Side-chain changes in a nanobody against a DUF2480 family protein

Target, a DUF2480 family protein from Bacteroidota: MEASKNETKGEIRNRVDESGLLQLDLDRISEIRCVELDFTKWLWKGLVVKERDFRKNLEELDVDIYKGLGVGLCCTDEAIVPDWAWMLIASKLSVAEFVVVGGIKSAELEALKRAIENLPIDDYLDRKVVVRGCANSGGAETLVQIQQKLQPVVSSLMFGESCSTVPVYKKAKRKE

Starting nanobody: EVQLVESGGGLVQAGGSLRLSCVASGITIKDNFLAWYRQPPGNERDWVATIYTGNIRYADSVKGRFTVSRDNAKNTLYLQMNSLEPEDTATYYCWDNKEFIWGQGTLVTVSS

Predicted structure:
């Protein structure tokens, strides 16, 4: 995969304020769009997987429309879905960017996790960073993930708005 | 009851334009993953276009000629077809990812 062009790097780094503070917006770091695939209607009476009917519905699905998307698989909580059925539907969706169980929210969480994992950490070396984002943050799990990803390389890490932040970490240089 | 109803098909000369509509009832199409398909006479159904939120994808054979849009207030998905060719002759269907339902289709015939 080729290196990103200069225009994409402006997303967060061009938002450096007068103090040299980089803002990392969790609502904007994922480029992967997500969709839900609820297969409840493929089940007999909405509850039971019958292999023949399940395979037929899956064969009739044009899986290529999911290419490049994060797919969140779900069905009603009342259904008994055998282990093989999960593997089968996931296998047929291999064209998707990824497949997870848990519907749209689980897919969006996975996309955010991947975006955090792939952050270009060299861009944050010795920088002051503010992490923000509430709508798509994924909650505590992704906040901990980004803290663990960034703290080894930044000079300070904060959460919140530029003028109303909560300090999380400030690099100490006393011994080394 | 959940239904998708296509309309706007008809006979048009090559190079002409048509606008198809897909009206949903019993479901809300806002933010749903929706698609247009077409079935040429005697052939299998082919994917034409997909819309999910603001992301629209087109089959290569229709790129630049077809445009998908959505009117959430009217609960309607549209397909604007320009520069029609005889190979575009087909019954056009809309499809919904949430309920896995098809419309009844609308026939488009492009004469040479």
């Amino acid at each position: 995969m080729e290196a990103s062009k200069n225009e994409t790097k402006g997303e967060i780094r061009n938002r450096v304020d007068e103090s040299g503070l980089l803002q990392l917006d969790l609502d904007r770091i994922s480029e992967i769009r997500c969709v839900e695939l609820d297969f409840t209607k493929w089940l007999w009476k909405g509850l039971v997987v019958k292999e023949r009917d399940f395979r037929k519905n899956l064969e009739e699905l044009d899986v290529d429309i999911y290419k490049g998307l994060g797919v969140g698989l779900c069905c009603t909580d009342e259904a008994i879905v055998p282990d093989w059925a999960w593997m089968l539907i996931a296998s047929k969706l291999s064209v998707a960017e990824f497949v997870v169980v848990g519907g749209i929210k689980s897919a969006e969480l996975e996309a955010l996790k991947r975006a955090i994992e792939n952050l270009p950490i060299d861009d944050y070396l010795d920088r002051k960073v503010v992490v923000r984002g509430c709508a798509n943050s994924g909650g505590a799990e992704t906040l901990v993930q980004i803290q663990q990803k960034l703290q080894p390389v930044v000079s300070s890490l904060m959460f919140g708005e530029s003028c109303s932040t909560v300090p999380v970490y400030k690099k100490a240089k006393r011994k080394e | 009851e959940v239904q998708l109803v296509e309309s706007g098909g008809g006979l048009v000369q090559a190079g002409g334009s048509l606008r198809l509509s897909c009206v949903a009832s019993g479901i809300t199409i806002k933010d749903n993953f929706l698609a247009w398909y077409r079935q040429p006479p005697g052939n299998e159904r082919d994917w034409v276009a997909t819309i999910y939120t603001g992301n629209i994808r087109y089959a290569d054979s229709v790129k630049g000629r077809f445009t998908v849009s959505r009117d959430n207030a009217k609960n309607t998905l549209y397909l604007q077809m320009n520069s029609l060719e005889p190979e575009d002759t087909a019954t056009y269907y809309c499809w919904d990812n949430k309920e896995f339902i098809w419309g009844q289709g609308t026939l488009v015939t492009v004469s040479s």

Both chains are numbered sequentially, so the nanobody's positions follow no antibody scheme. All structures and binding effects described here were computed, and none was measured.

The site combined a strand, Cys34 to Asp38, with helical residues Lys41, Trp42 and Asp64 to Tyr66, and loop residues including Arg33, Leu61, Asp62 and Lys67 to Leu69. The nanobody met it with all three CDRs and with framework residues Tyr37 and Trp47. Each variant was made from the current lead, initially the starting design.

Variant 1. F33I was predicted to lose much of its affinity for the target. In CDR1, Phe33 had rested against the target's Val35, Ile65, Tyr66 and Leu69, but with isoleucine no reliable complex emerged. Both residues are hydrophobic, so shape was the likelier problem: isoleucine branches close to the backbone and may fit this patch badly.

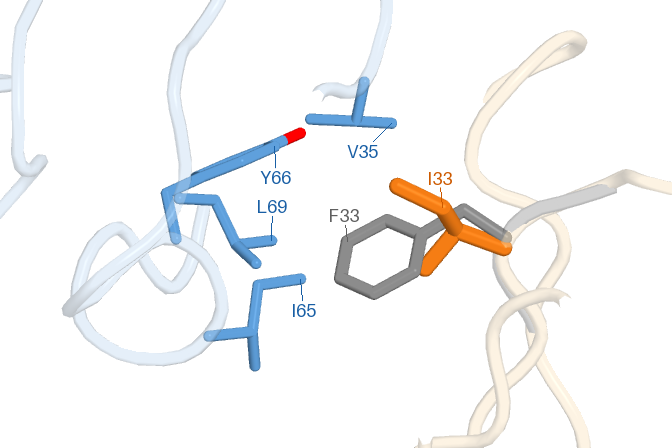
F33I laid onto the earlier pose beside target Val35, Ile65, Tyr66 and Leu69, with the old side chain gray, the new one orange and target residues blue. The close-ups each come from a single predicted structure, whose polar contacts are dashed; the text goes by what most predictions agree on, which may be fewer bonds.

Variant 2. Relative to the current lead, G54A gave an about equivalent binder in the prediction. Neither glycine nor alanine at this CDR2 position held a steady contact with the target. The binder's Thr50 picked up a contact with target Ile65, to no evident benefit, and Gly54 stayed.

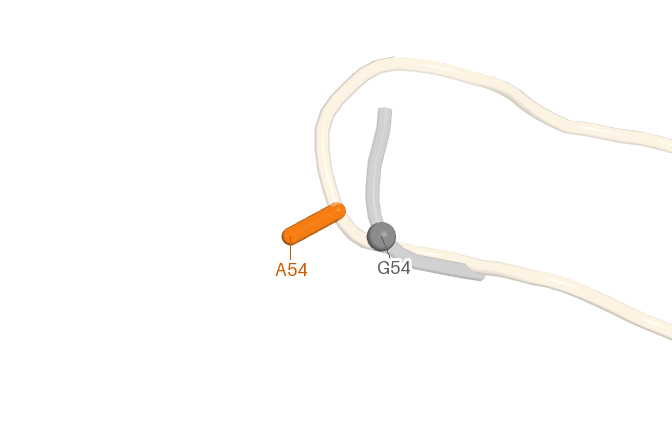
G54A, with no target residue close enough to be drawn.

Variant 3. The R57Q variant was modelled as engaging the target more strongly, and it became the current lead. Arg57 in CDR2 had hydrogen-bonded to the backbone of target Lys67, whereas glutamine made no lasting contact. The contacts did not explain the gain.

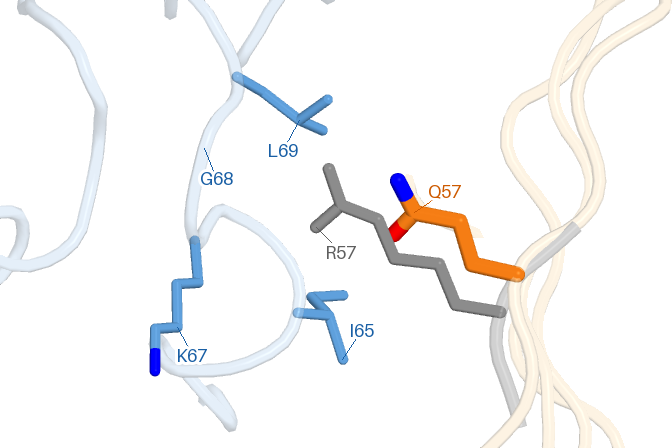
R57Q near target Ile65, Lys67, Gly68 and Leu69.

Variant 4. F100K was expected to leave the nanobody far less able to bind. Phe100 in CDR3 had lain against the target's Leu37, Asp38, Trp42 and Leu61, and the lysine variant could not be placed with confidence. Burying a charge in this largely nonpolar pocket was probably costly, even with Asp38 nearby.

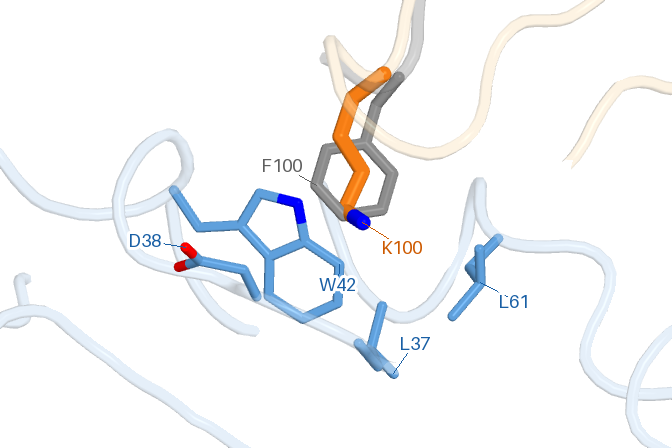
F100K laid onto the earlier pose beside target Leu37, Asp38, Trp42 and Leu61.

Variant 5. Under N55Y, predicted affinity went up, and the change was kept. Asn55 in CDR2 had touched target Arg33, while the tyrosine lay against Leu69. Its ring plausibly covered more of the hydrophobic patch that the binder's Phe33 already occupied.

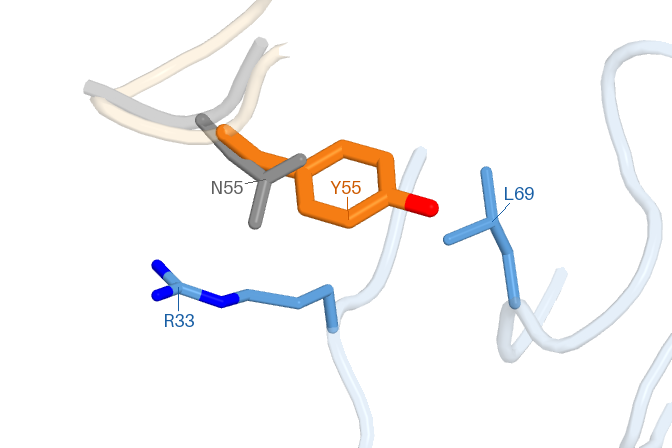
N55Y with target Arg33 and Leu69.

Variant 6. Y52H+N97R+E99D was predicted to lose a great deal of affinity. In the current lead, Tyr52 of CDR2 touched the target's Arg33, Val35 and Leu69. In CDR3, Asn97 hydrogen-bonded to the Glu36 backbone and to Tyr66, and Glu99 formed a salt bridge with Lys41. The variant had no dependable binding mode. Arginine may have been too long for the asparagine's place, or aspartate too short to reach Lys41, but no single change could be blamed.

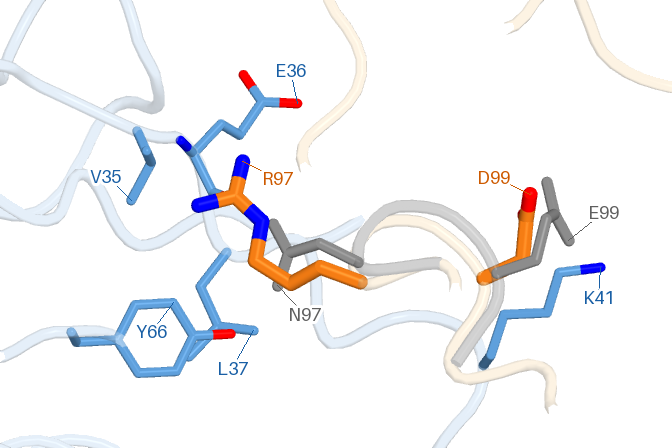
N97R+E99D laid onto the earlier pose beside target Val35, Glu36, Leu37, Lys41 and Tyr66.

Variant 7. Relative to the current lead, F33W made the nanobody a poorer binder in the prediction. Tryptophan kept the contact with target Val35 and reached Cys34, but left Ile65, Tyr66 and Leu69. The binder shifted, its Tyr37 losing target Asp62 and its Trp102 replacing Trp47 against Ile65. The larger ring apparently did not fit the original arrangement.

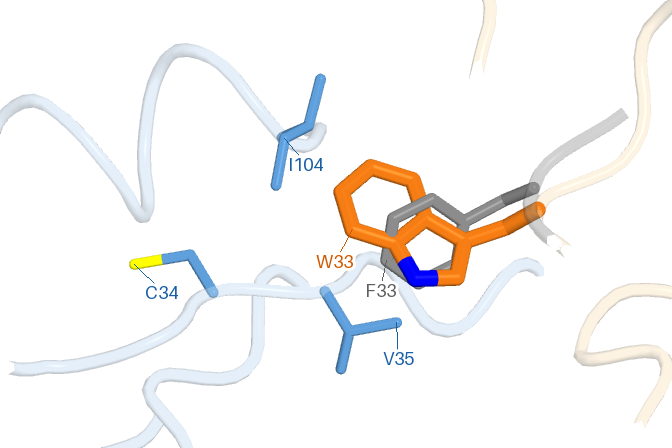
F33W with target Cys34, Val35 and Ile104, the old binder laid onto the new pose.

Variant 8. F33N+E99Y+F100Y engaged the target far less strongly in the calculation, which found no convincing pose. The changes put a polar amide on the Val35 and Ile65 patch, removed the charge paired with Lys41, and added a hydroxyl to the ring beside Trp42. Any of these might have hurt, and their effects could not be separated.

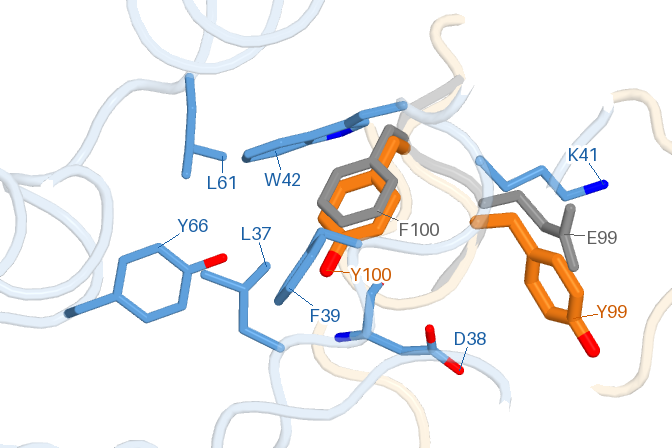
E99Y+F100Y laid onto the earlier pose beside target Leu37, Asp38, Phe39, Lys41, Trp42, Leu61 and Tyr66.

Variant 9. F33W+N97G+E99D was expected to leave the binder much less able to bind. Its position on the target was uncertain. Tryptophan had already been unfavorable alone; here glycine also removed the side chain that bonded to target Tyr66, and aspartate shortened the partner of Lys41. The further loss suggested that one or both CDR3 changes added to the damage.

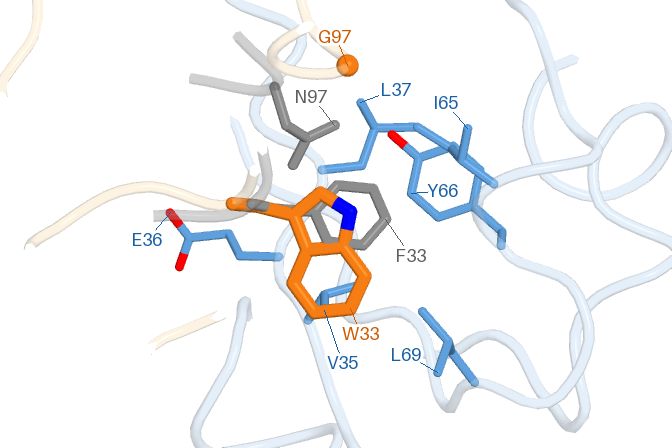
F33W+N97G with target Val35, Glu36, Leu37, Ile65, Tyr66 and Leu69.

Variant 10. Under F33S, predicted affinity fell steeply. Serine, small and polar, kept none of the phenylalanine's contacts. The binder moved: its Trp47 went from target Ile65 to Arg33, and its Trp102 took up Ile65 and the hydrogen bond to Asp62 that Tyr37 had lost. Nonpolar bulk at position 33 seemed to help hold the whole pose.

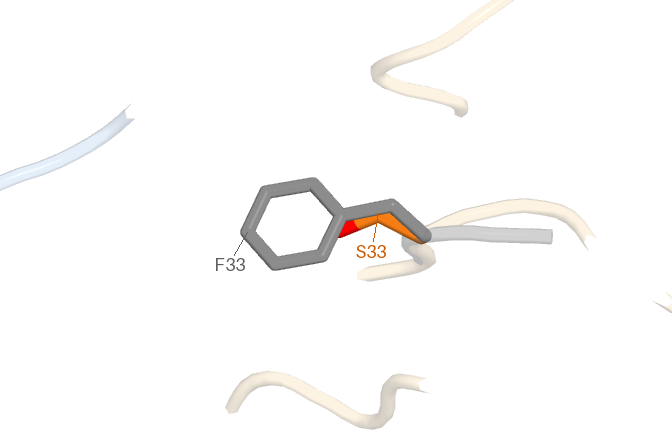
F33S, the old binder laid onto the new pose, with no target residue close enough to be drawn.

Variant 11. Y52L was predicted to gain affinity, and it became the current lead. Tyr52 had leaned on the target's Arg33, Val35 and Leu69, whereas leucine only grazed Arg33 and Cys34. Less contact was no explanation in itself, though the smaller residue may have left room for the binder's Tyr55, which also lay against Leu69.

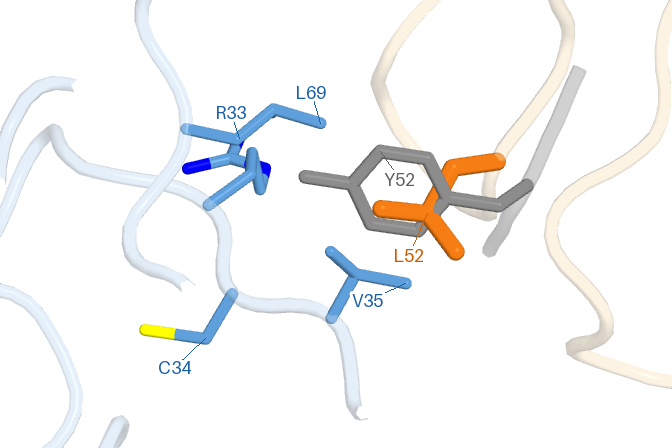
Y52L with target Arg33, Cys34, Val35 and Leu69.

Variant 12. Relative to the current lead, F100N gave a far poorer binder in the model. No trustworthy complex formed without the ring against target Leu37, Trp42 and Leu61. Asparagine is neutral, so this result and the one with lysine together pointed to the loss of hydrophobic filling, beyond any penalty for charge.

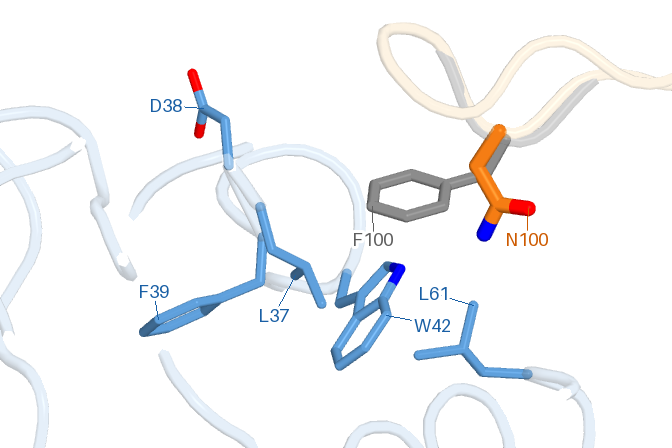
F100N laid onto the earlier pose beside target Leu37, Asp38, Phe39, Trp42 and Leu61.

Variant 13. The F33L variant was computed to engage the target about as strongly as the current lead, which stayed in place. Leucine preserved the contacts with target Val35, Ile65, Tyr66 and Leu69, although the binder's Trp47 lost Ile65. An aromatic ring was evidently dispensable here. Leucine, like phenylalanine, branches one carbon farther out than isoleucine, which may explain why the two isomers fared so differently.

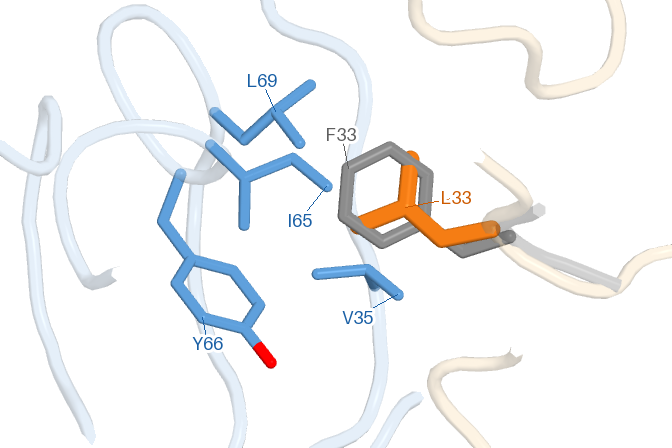
F33L with target Val35, Ile65, Tyr66 and Leu69.

Variant 14. F33L+T50S+Q57R was expected to leave the nanobody better able to bind, and all three changes were carried forward. Leu33 covered the same patch as phenylalanine, Ser50 brushed target Ile65 as threonine had, and Trp47 again lost Ile65. The restored Arg57 now hydrogen-bonded to the backbone of target Asp64 and lay along Lys67. Since F33L alone had been neutral, the gain probably involved the other changes. Arginine's new contacts in an altered CDR2 were a plausible source, but no variant isolated them.

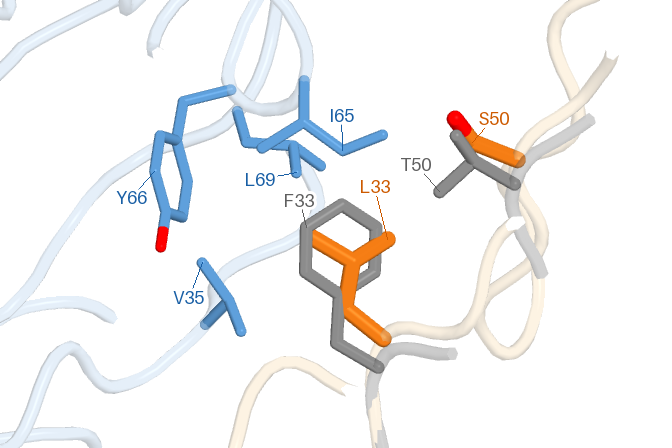
F33L+T50S with target Val35, Ile65, Tyr66 and Leu69.

Variant 15. Under N97H, predicted affinity held about steady, and Asn97 was retained. Histidine kept the hydrogen bond and packing with target Tyr66, but traded the bond to the Glu36 backbone for contact with Leu37. Elsewhere, the binder's Tyr55 gained Gly68 and its Leu33 lost Tyr66. These exchanges seemed to cancel.

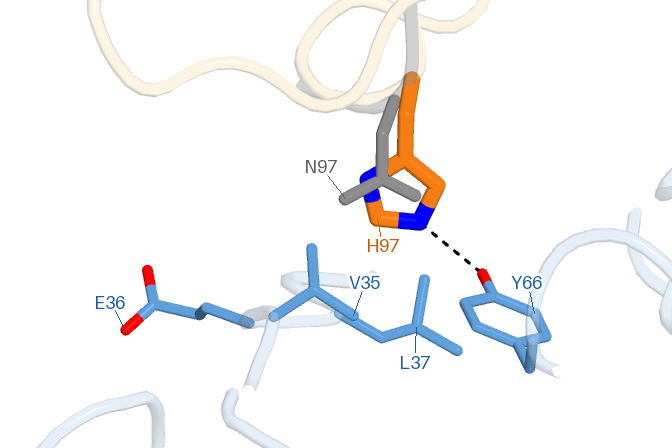
N97H with target Val35, Glu36, Leu37 and Tyr66.

The best design was variant 14, which differed from the start by F33L+T50S+Y52L+N55Y. It was predicted to bind far better than the starting nanobody, with a confidently modelled interface.

Final nanobody: EVQLVESGGGLVQAGGSLRLSCVASGITIKDNLLAWYRQPPGNERDWVASILTGYIRYADSVKGRFTVSRDNAKNTLYLQMNSLEPEDTATYYCWDNKEFIWGQGTLVTVSS

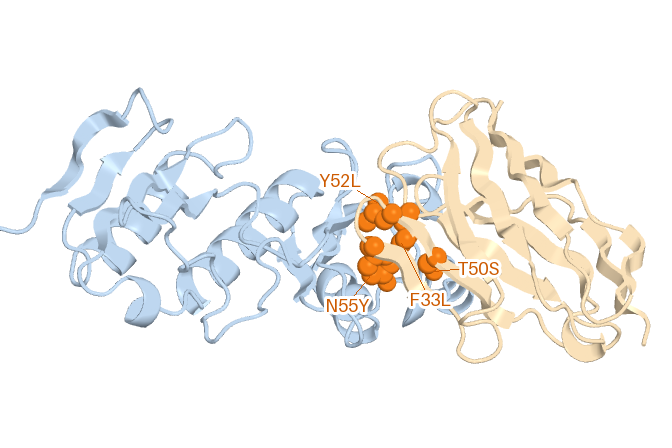
The final complex, with the target pale blue, the binder pale orange and side chains that differ from the start as orange spheres.

The predictions favored two hydrophobic anchors on the binder: leucine or phenylalanine at 33, against the target's Val35, Ile65, Tyr66 and Leu69, and phenylalanine at 100, against Leu37, Trp42 and Leu61. Isoleucine, tryptophan and serine were disfavored at the first, and lysine and asparagine at the second.

In CDR2 they favored leucine over tyrosine at 52, and tyrosine at 55, which in the final model touched target Arg33 and Leu69 and hydrogen-bonded to the backbone of Ile65 and Lys67. The value of Arg57 appeared to depend on its neighbors. Position 97 accepted asparagine or histidine, both able to bond to target Tyr66. Glu99 paired with target Lys41 and seemed worth keeping, though it was only ever changed alongside other residues. The binder's Tyr37, bonded to Asp62, and Trp95, against Leu61 and Ile65, completed the modelled interface, but neither was varied.